The starting design was a 119-residue nanobody, modelled against a largely helical face of holo-[acyl-carrier-protein] synthase from Methylorubrum extorquens. All structures and effects on binding described here were computed, and none was measured.

Target sequence: MILGIGTDLCDIRRIESSLERFGDRFTHRVFTDGERGKCDQRAARGPSYARRFAAKEACAKALGTGMSQGVFWRDMEVVNLPSGQPTLNLTGGAREQLARMVPAGHEARLHLTLTDEPPLAQAFVIIEAVPITATS

Starting nanobody, numbered sequentially rather than by an antibody scheme: EVQLVESGGGVVQPGGSLRLSCAASGFISFLSTMSWVRQAPGKGPEWVSSIELVLDEPMYADSVKGRFTISRDNSKNTLYLQMNSLRPEDTALYYCAKDSPLGNTEERSSQGTLVTVSS

Co-folded model of the target and the binder:
């Protein structure tokens, strides 16, 4: 069953402005070391940061809290599966909020998709509960 | 389009306090700067305070430093201005603005809330 859904449109130019104005203060507050490592190796850093910013906003909306109630930027890390598909790794207060949403006998699954069409980046997050299947 | 609605204005004596609220009707990106602006009768608009949402970093005009405090409640999507030690020169129409505190004179997104400080 679907527990939550969230989307966000992020103006890449606003991300670029924040990178220029605030530098490490912005990137260290919002992004994990892993995320910064990936974004900073790109020739154009703005779109890479914007997609991840949108993913965190979308995830916070899907959790139903926004960036509040113990759900913080760095607790929602964008990572790639071995297939290359993006997903979110939740820690801290975000993980705790997710755990509160999941009914007994179920486990959570997060789905993340990212795209950009300049000047916009977009993320879409679905959180679902799937039954923990007992062995026959 | 985000709608901004101010409240909390009124008539107070010098030295009094008021708390203004700015409720947003839609999503405000954390990449935004939110500001309080005031306009005294017969004068142009004057920047009062701003907050950089992603950094949670407040800024104040020199005339209000130490007396006014800007804050935001993310769970309520509401911006606040706590005004202490009010003076007659603080009398103005107060309104909140997203991103361009003095730059969009054609499209103010709100009507503001009137603060009158008088004996």
């Amino acid at each position: 069953m679907i527990l939550g859904i969230g989307t966000d449109l992020c103006d890449i130019r606003r991300i670029e402005s924040s990178l220029e104005r605030f530098g490490d203060r912005f990137t260290h507050r919002v992004f994990t070391d892993g995320e910064r490592g990936k974004c900073d190796q790109r020739a154009a850093r703005g779109p890479s940061y914007a997609r991840r910013f949108a993913a965190k906003e979308a995830c916070a909306k899907a959790l139903g809290t926004g960036m509040s109630q113990g759900v913080f930027w760095r607790d929602m890390e964008v990572v790639n599966l071995p297939s290359g598909q993006p997903t979110l790794n939740l820690t801290g207060g975000a993980r705790e909020q997710l755990a509160r949403m999941v009914p007994a006998g179920h486990e959570a699954r997060l789905h993340l998709t990212l795209t950009d069409e300049p000047p916009l980046a977009q993320a879409f997050v679905i959180i679902e509960a799937v039954p923990i299947t007992a062995t026959s | 389009e985000v709608q901004l609605v101010e409240s909390g204005g009124g008539v107070v004596q010098p030295g009094g306090s008021l708390r203004l609220s700015c409720a947003a009707s839609g999503f405000i990106s954390f990449l935004s700067t939110m500001s309080w602006v005031r306009q005294a009768p017969g004068k142009g608009p004057e920047w009062v305070s701003s907050i950089e949402l992603v950094l949670d970093e407040p800024m104040y005009a020199d005339s209000v430093k130490g007396r006014f405090t800007i804050s935001r409640d993310n769970s309520k999507n509401t911006l606040y201005l706590q005004m202490n030690s009010l003076r007659p020169e603080d009398t103005a129409l107060y309104y909140c603005a997203k991103d361009s505190p003095l730059g969009n004179t054609e499209e103010r997104s709100s009507q503001g809330t009137l603060v009158t400080v008088s004996s």

Several hydrophobic binder residues met the target. L31 lay against target R14, I15, F26 and F53, while V54 touched target F26 and W73 and made a backbone hydrogen bond to R29. Binder L55 rested on target F22 and R25, F30 on M67 and W73, and F27 on K61. Around them, binder E52, E57 and D99 formed salt bridges with target R21, R25 and R14, respectively. Binder S32 hydrogen-bonded to target R14, and N74 to the backbone of target M67.

Step 1, L31M+L55D, was predicted to be strongly damaging. Both leucines had covered aromatic residues of the target, and without them the nanobody could not be placed reliably. Losing hydrophobic packing was a plausible cause, but this step could not separate the two mutations.

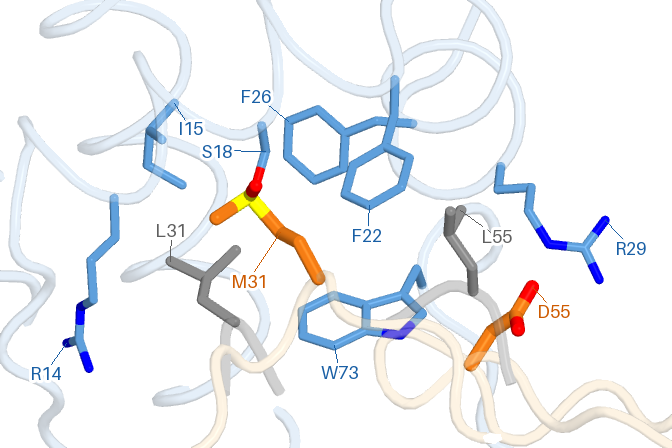
L31M+L55D near target R14, I15, F22 and F26, with old side chains in gray, new ones in orange and target residues in blue. These views use one predicted model apiece and draw its polar contacts as dashes; a bond that most other predictions lack is treated as absent in the text.

In step 2, V54L came out far behind the starting design in the prediction. Valine had fitted against target F26 and W73, whereas the leucine variant had no dependable pose. Leucine reaches farther and branches at a different carbon, so shape may have mattered here as well as hydrophobicity.

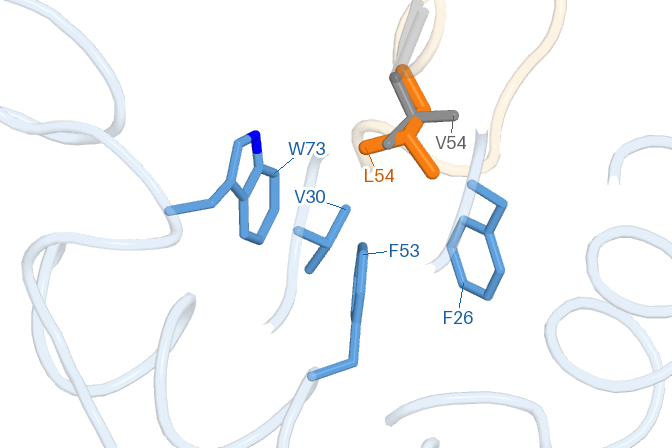
V54L with target F26, V30, F53 and W73.

Step 3 made L31M alone, which was predicted to be strongly damaging. This mutation was enough to leave the binding mode uncertain. The patch formed by target R14, I15, F26 and F53 apparently suited a compact, branched leucine better than a longer, more flexible methionine.

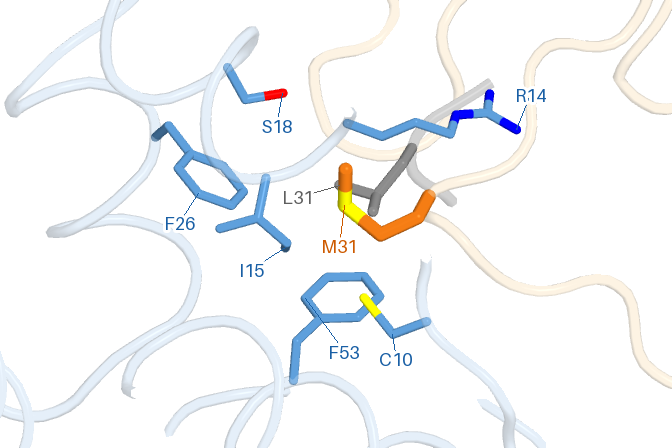
L31M with target R14, I15, F26 and F53.

L55Y, in step 4, also came out far behind in the prediction. Leucine had lain on target F22 and R25, but no trustworthy arrangement emerged for tyrosine. Its rigid ring and polar hydroxyl may have been hard to accommodate there.

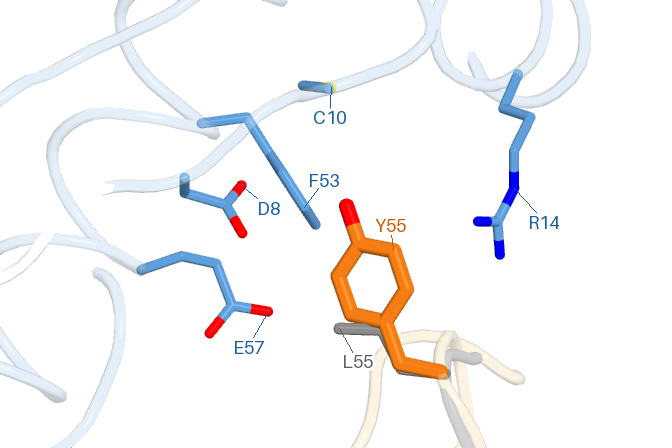
L55Y, with the old binder laid onto the new pose, near target D8, C10, R14, F53 and E57.

Step 5, F27N+L55D, was predicted to be severely damaging. Small polar residues replaced the side chains that had touched target K61, F22 and R25, and the pose again became unreliable. Aspartate might have been expected to pair with target R25, but neither variant containing it fared well, although each carried a second mutation.

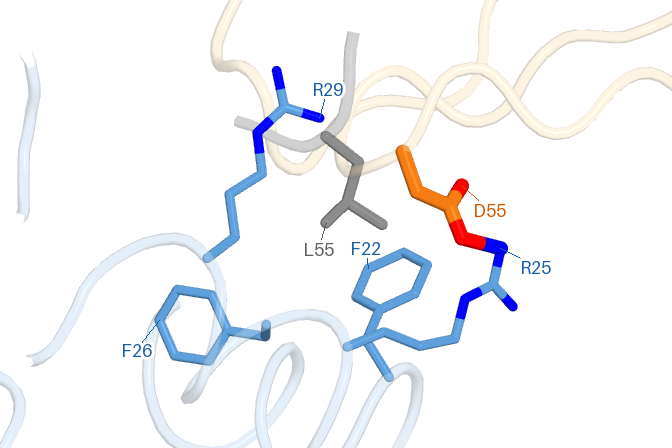
L55D with target F22, R25, F26 and R29.

In step 6, L55M was predicted to be advantageous. Methionine kept the contacts with target F22 and R25 and also reached F26 and R29. Arginine has a hydrocarbon stem beneath its charged tip, so these four residues could offer considerable nonpolar surface. A slender, flexible chain probably followed that surface better than leucine or tyrosine did. This variant became the best design so far.

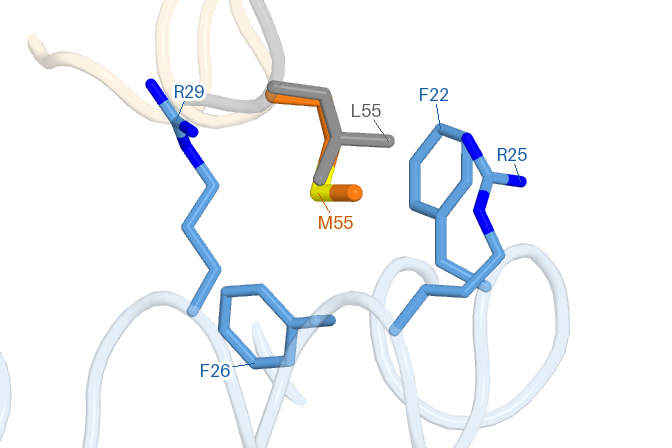
L55M with target F22, R25, F26 and R29.

Step 7 added F30M, which was predicted to be tolerated, with no real gain or loss. Methionine touched target M67 and W73 as phenylalanine had, and added packing and a backbone hydrogen bond with target E57. The aromatic ring therefore seemed dispensable, but the mutation was not kept.

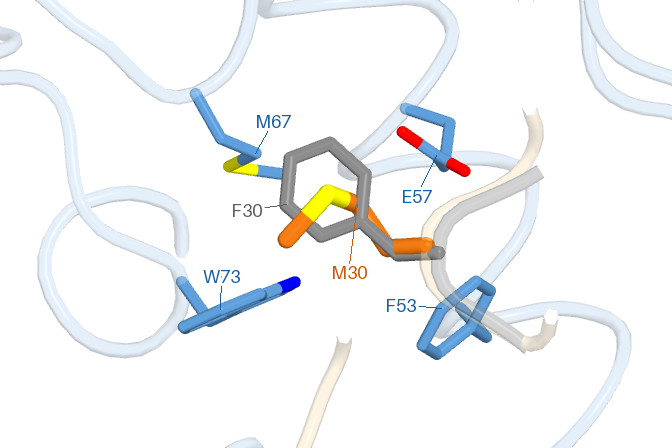
F30M with target F53, E57, M67 and W73.

With F30G+S100N, step 8 came out ahead of the L55M design in the prediction. Glycine gave up the packing on target M67 and W73 and made a backbone hydrogen bond to target E57, while binder L31 gained one to target R14. Binder position 100 had no persistent target contact before or after.

Glycine may have let the loop settle more comfortably, since the bond to E57 had also appeared with methionine without benefit. An indirect effect of S100N could not be excluded, however. Both mutations were carried forward.

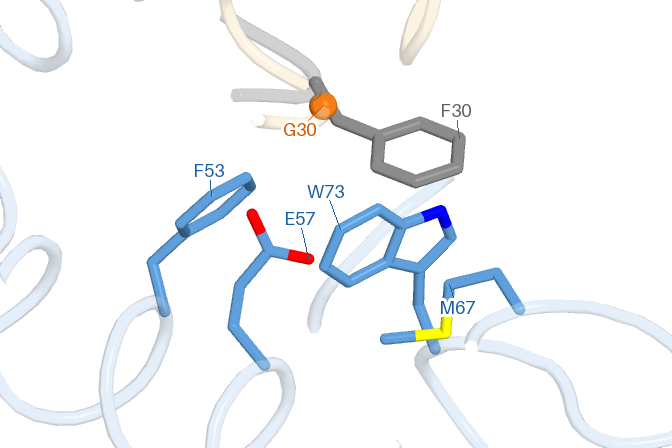
F30G with target F53, E57, M67 and W73.

Step 9, E52Y, was predicted to be advantageous. In the best design so far, E52 touched target F22 but no longer formed its original salt bridge with R21. Tyrosine kept the F22 contact and hydrogen-bonded to target S18, and binder S29 gained a hydrogen bond to target E57. A neutral ring with a hydroxyl plausibly suited this aromatic and polar site better than a carboxylate did. E52Y joined the retained mutations.

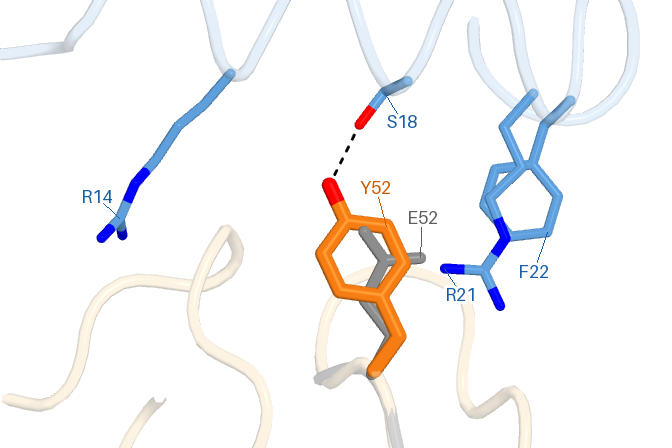
E52Y with target R14, S18, R21 and F22.

In step 10, L31K came out far behind the best design so far in the prediction. Lysine formed a salt bridge with target D8, hydrogen-bonded to the backbone of L9 and touched C10, keeping R14 and F53 but losing I15. Elsewhere, binder D56 paired with target R29, and binder F27 and Y52 gained packing on target G66 and S18. Binder N74 lost its bond to target M67.

The new contacts were thus a poor guide to the outcome. Drawing a charged group out of water into a partly hydrophobic site beside R14 may have cost more than they returned.

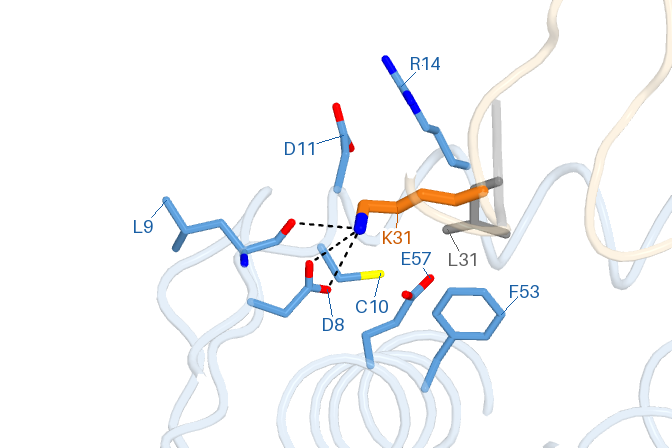
L31K with target D8, L9, C10, R14 and F53.

D99Y, in step 11, was predicted to be tolerated but brought no advantage and was not kept. Tyrosine lay against target R14 in place of the salt bridge. Binder F27 shifted from target E57 toward G64, T65 and G66, while binder L31 lost its contact with R14 and N74 its bond to M67. These changes may have offset one another, and the salt bridge did not appear essential.

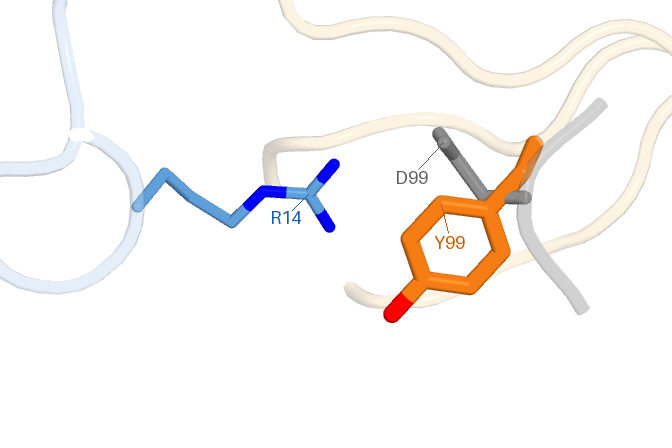
D99Y with target R14.

Step 12, N104G, came out about level in the prediction. Neither asparagine nor glycine made a lasting contact with the target, consistent with a position that contributed little to the interface. The binder kept N104.

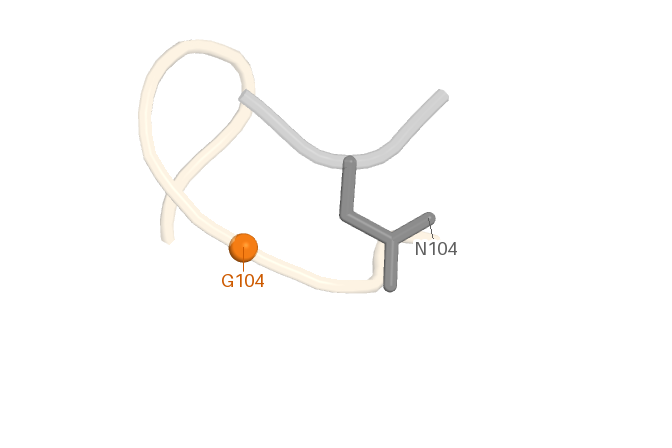
N104G, with no target residue close enough to be drawn.

Step 13 combined V54L+M55F and was predicted to be damaging. L54 retained target F26, W73 and the backbone bond to R29, but exchanged F53 for V30. F55 touched the same target residues as methionine had. Nearby, binder Y52 left target S18 and F22 for R21, and binder S29 lost its bond to target E57. The bulkier pair may have displaced its neighbors, though this step alone could not assign the loss to either mutation.

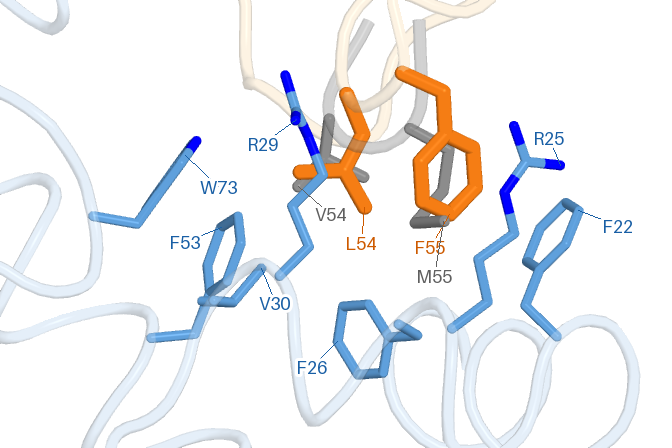
V54L+M55F with target F22, R25, F26, R29, V30, F53 and W73.

In step 14, Y52E+V54I came out far behind in the prediction. Glutamate regained the salt bridge with target R21 and still touched F22, but the hydrogen bond to S18 was gone. Isoleucine kept all of valine's contacts and added target V30. Binder L31 gained target F26 and S32 bonded to target R14, while N74 lost its bond to target M67. Undoing E52Y probably contributed, but the contacts did not explain so large a loss, and the effect of V54I was not isolated.

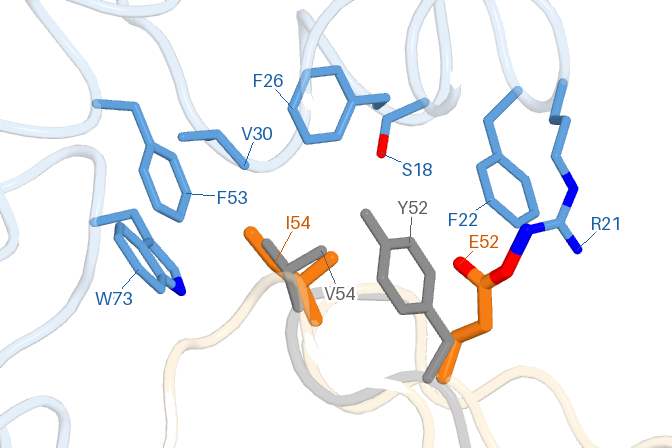
Y52E+V54I with target S18, R21, F22, F26, V30 and W73.

Step 15, S29K, was predicted to be tolerated, leaving the best design so far unchanged. Lysine traded serine's hydrogen bond to target E57 for a salt bridge with D8 and a bond to the backbone of L9. Binder D56 paired with target R29, and F27 moved from target E57 to G66, but binder N74 and D99 lost their bonds to M67 and R14. Lysine had reached the same D8 and L9 from position 31, and perhaps did no harm here because the leucine remained.

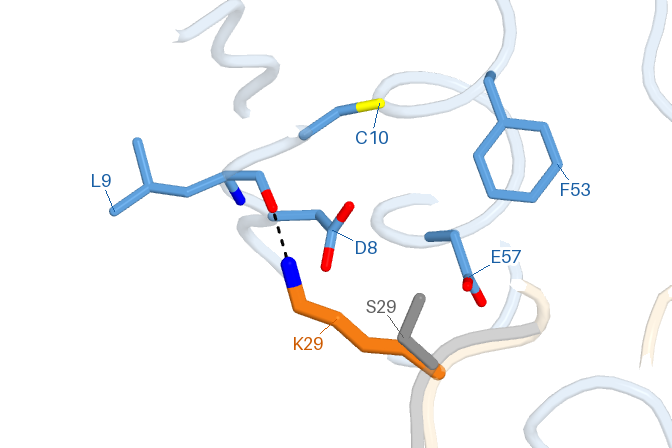
S29K with target D8, L9, C10 and E57.

M55F alone, in step 16, came out behind in the prediction. Phenylalanine again met target F22, R25, F26 and R29, and binder Y52 again abandoned S18 and F22 for R21. Binder V54 lost target W73, although L31 gained F26. M55F was therefore sufficient for the Y52 shift seen in step 13, suggesting that a rigid ring crowded a site into which methionine could bend.

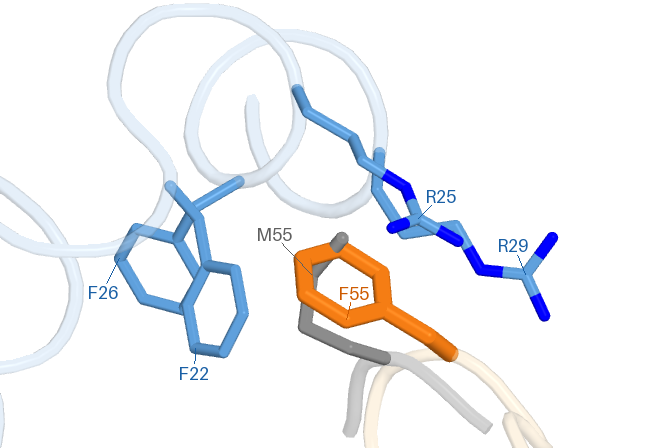
M55F with target F22, R25, F26 and R29.

The best design overall was that of step 9, carrying F30G+E52Y+L55M+S100N. It came out far ahead of the starting design in the prediction, and its interface was modelled with moderate confidence.

Final sequence: EVQLVESGGGVVQPGGSLRLSCAASGFISGLSTMSWVRQAPGKGPEWVSSIYLVMDEPMYADSVKGRFTISRDNSKNTLYLQMNSLRPEDTALYYCAKDNPLGNTEERSSQGTLVTVSS

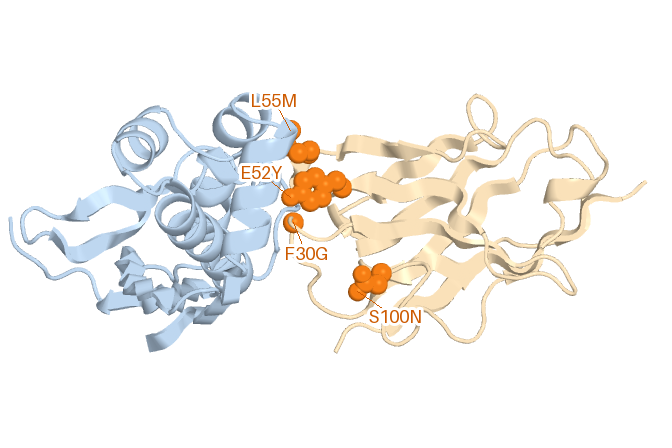
The final complex, with the target in pale blue, the binder in pale orange and side chains that differ from the start as orange spheres.

Against this target, the predictions favored closely fitted hydrophobic residues at three binder positions: leucine at 31 against target R14, I15 and F53, valine at 54 against F26, F53 and W73, and methionine at 55 across F22, R25, F26 and R29. Beside them, they favored tyrosine at 52, touching target F22 and bonding to S18. Glycine at 30, with its backbone bonded to target E57, was favored in combination with S100N. Binder positions 29, 99 and 104 each accepted a very different residue with little predicted effect.

The changes to avoid were methionine or lysine at 31, aromatic rings at 55 and leucine at 54. Isoleucine at 54, aspartate at 55 and asparagine at 27 were also suspect, but appeared only in pairs of mutations. Overall, the predictions favored side chains shaped to the target's aromatic surface over extra bulk or additional salt bridges.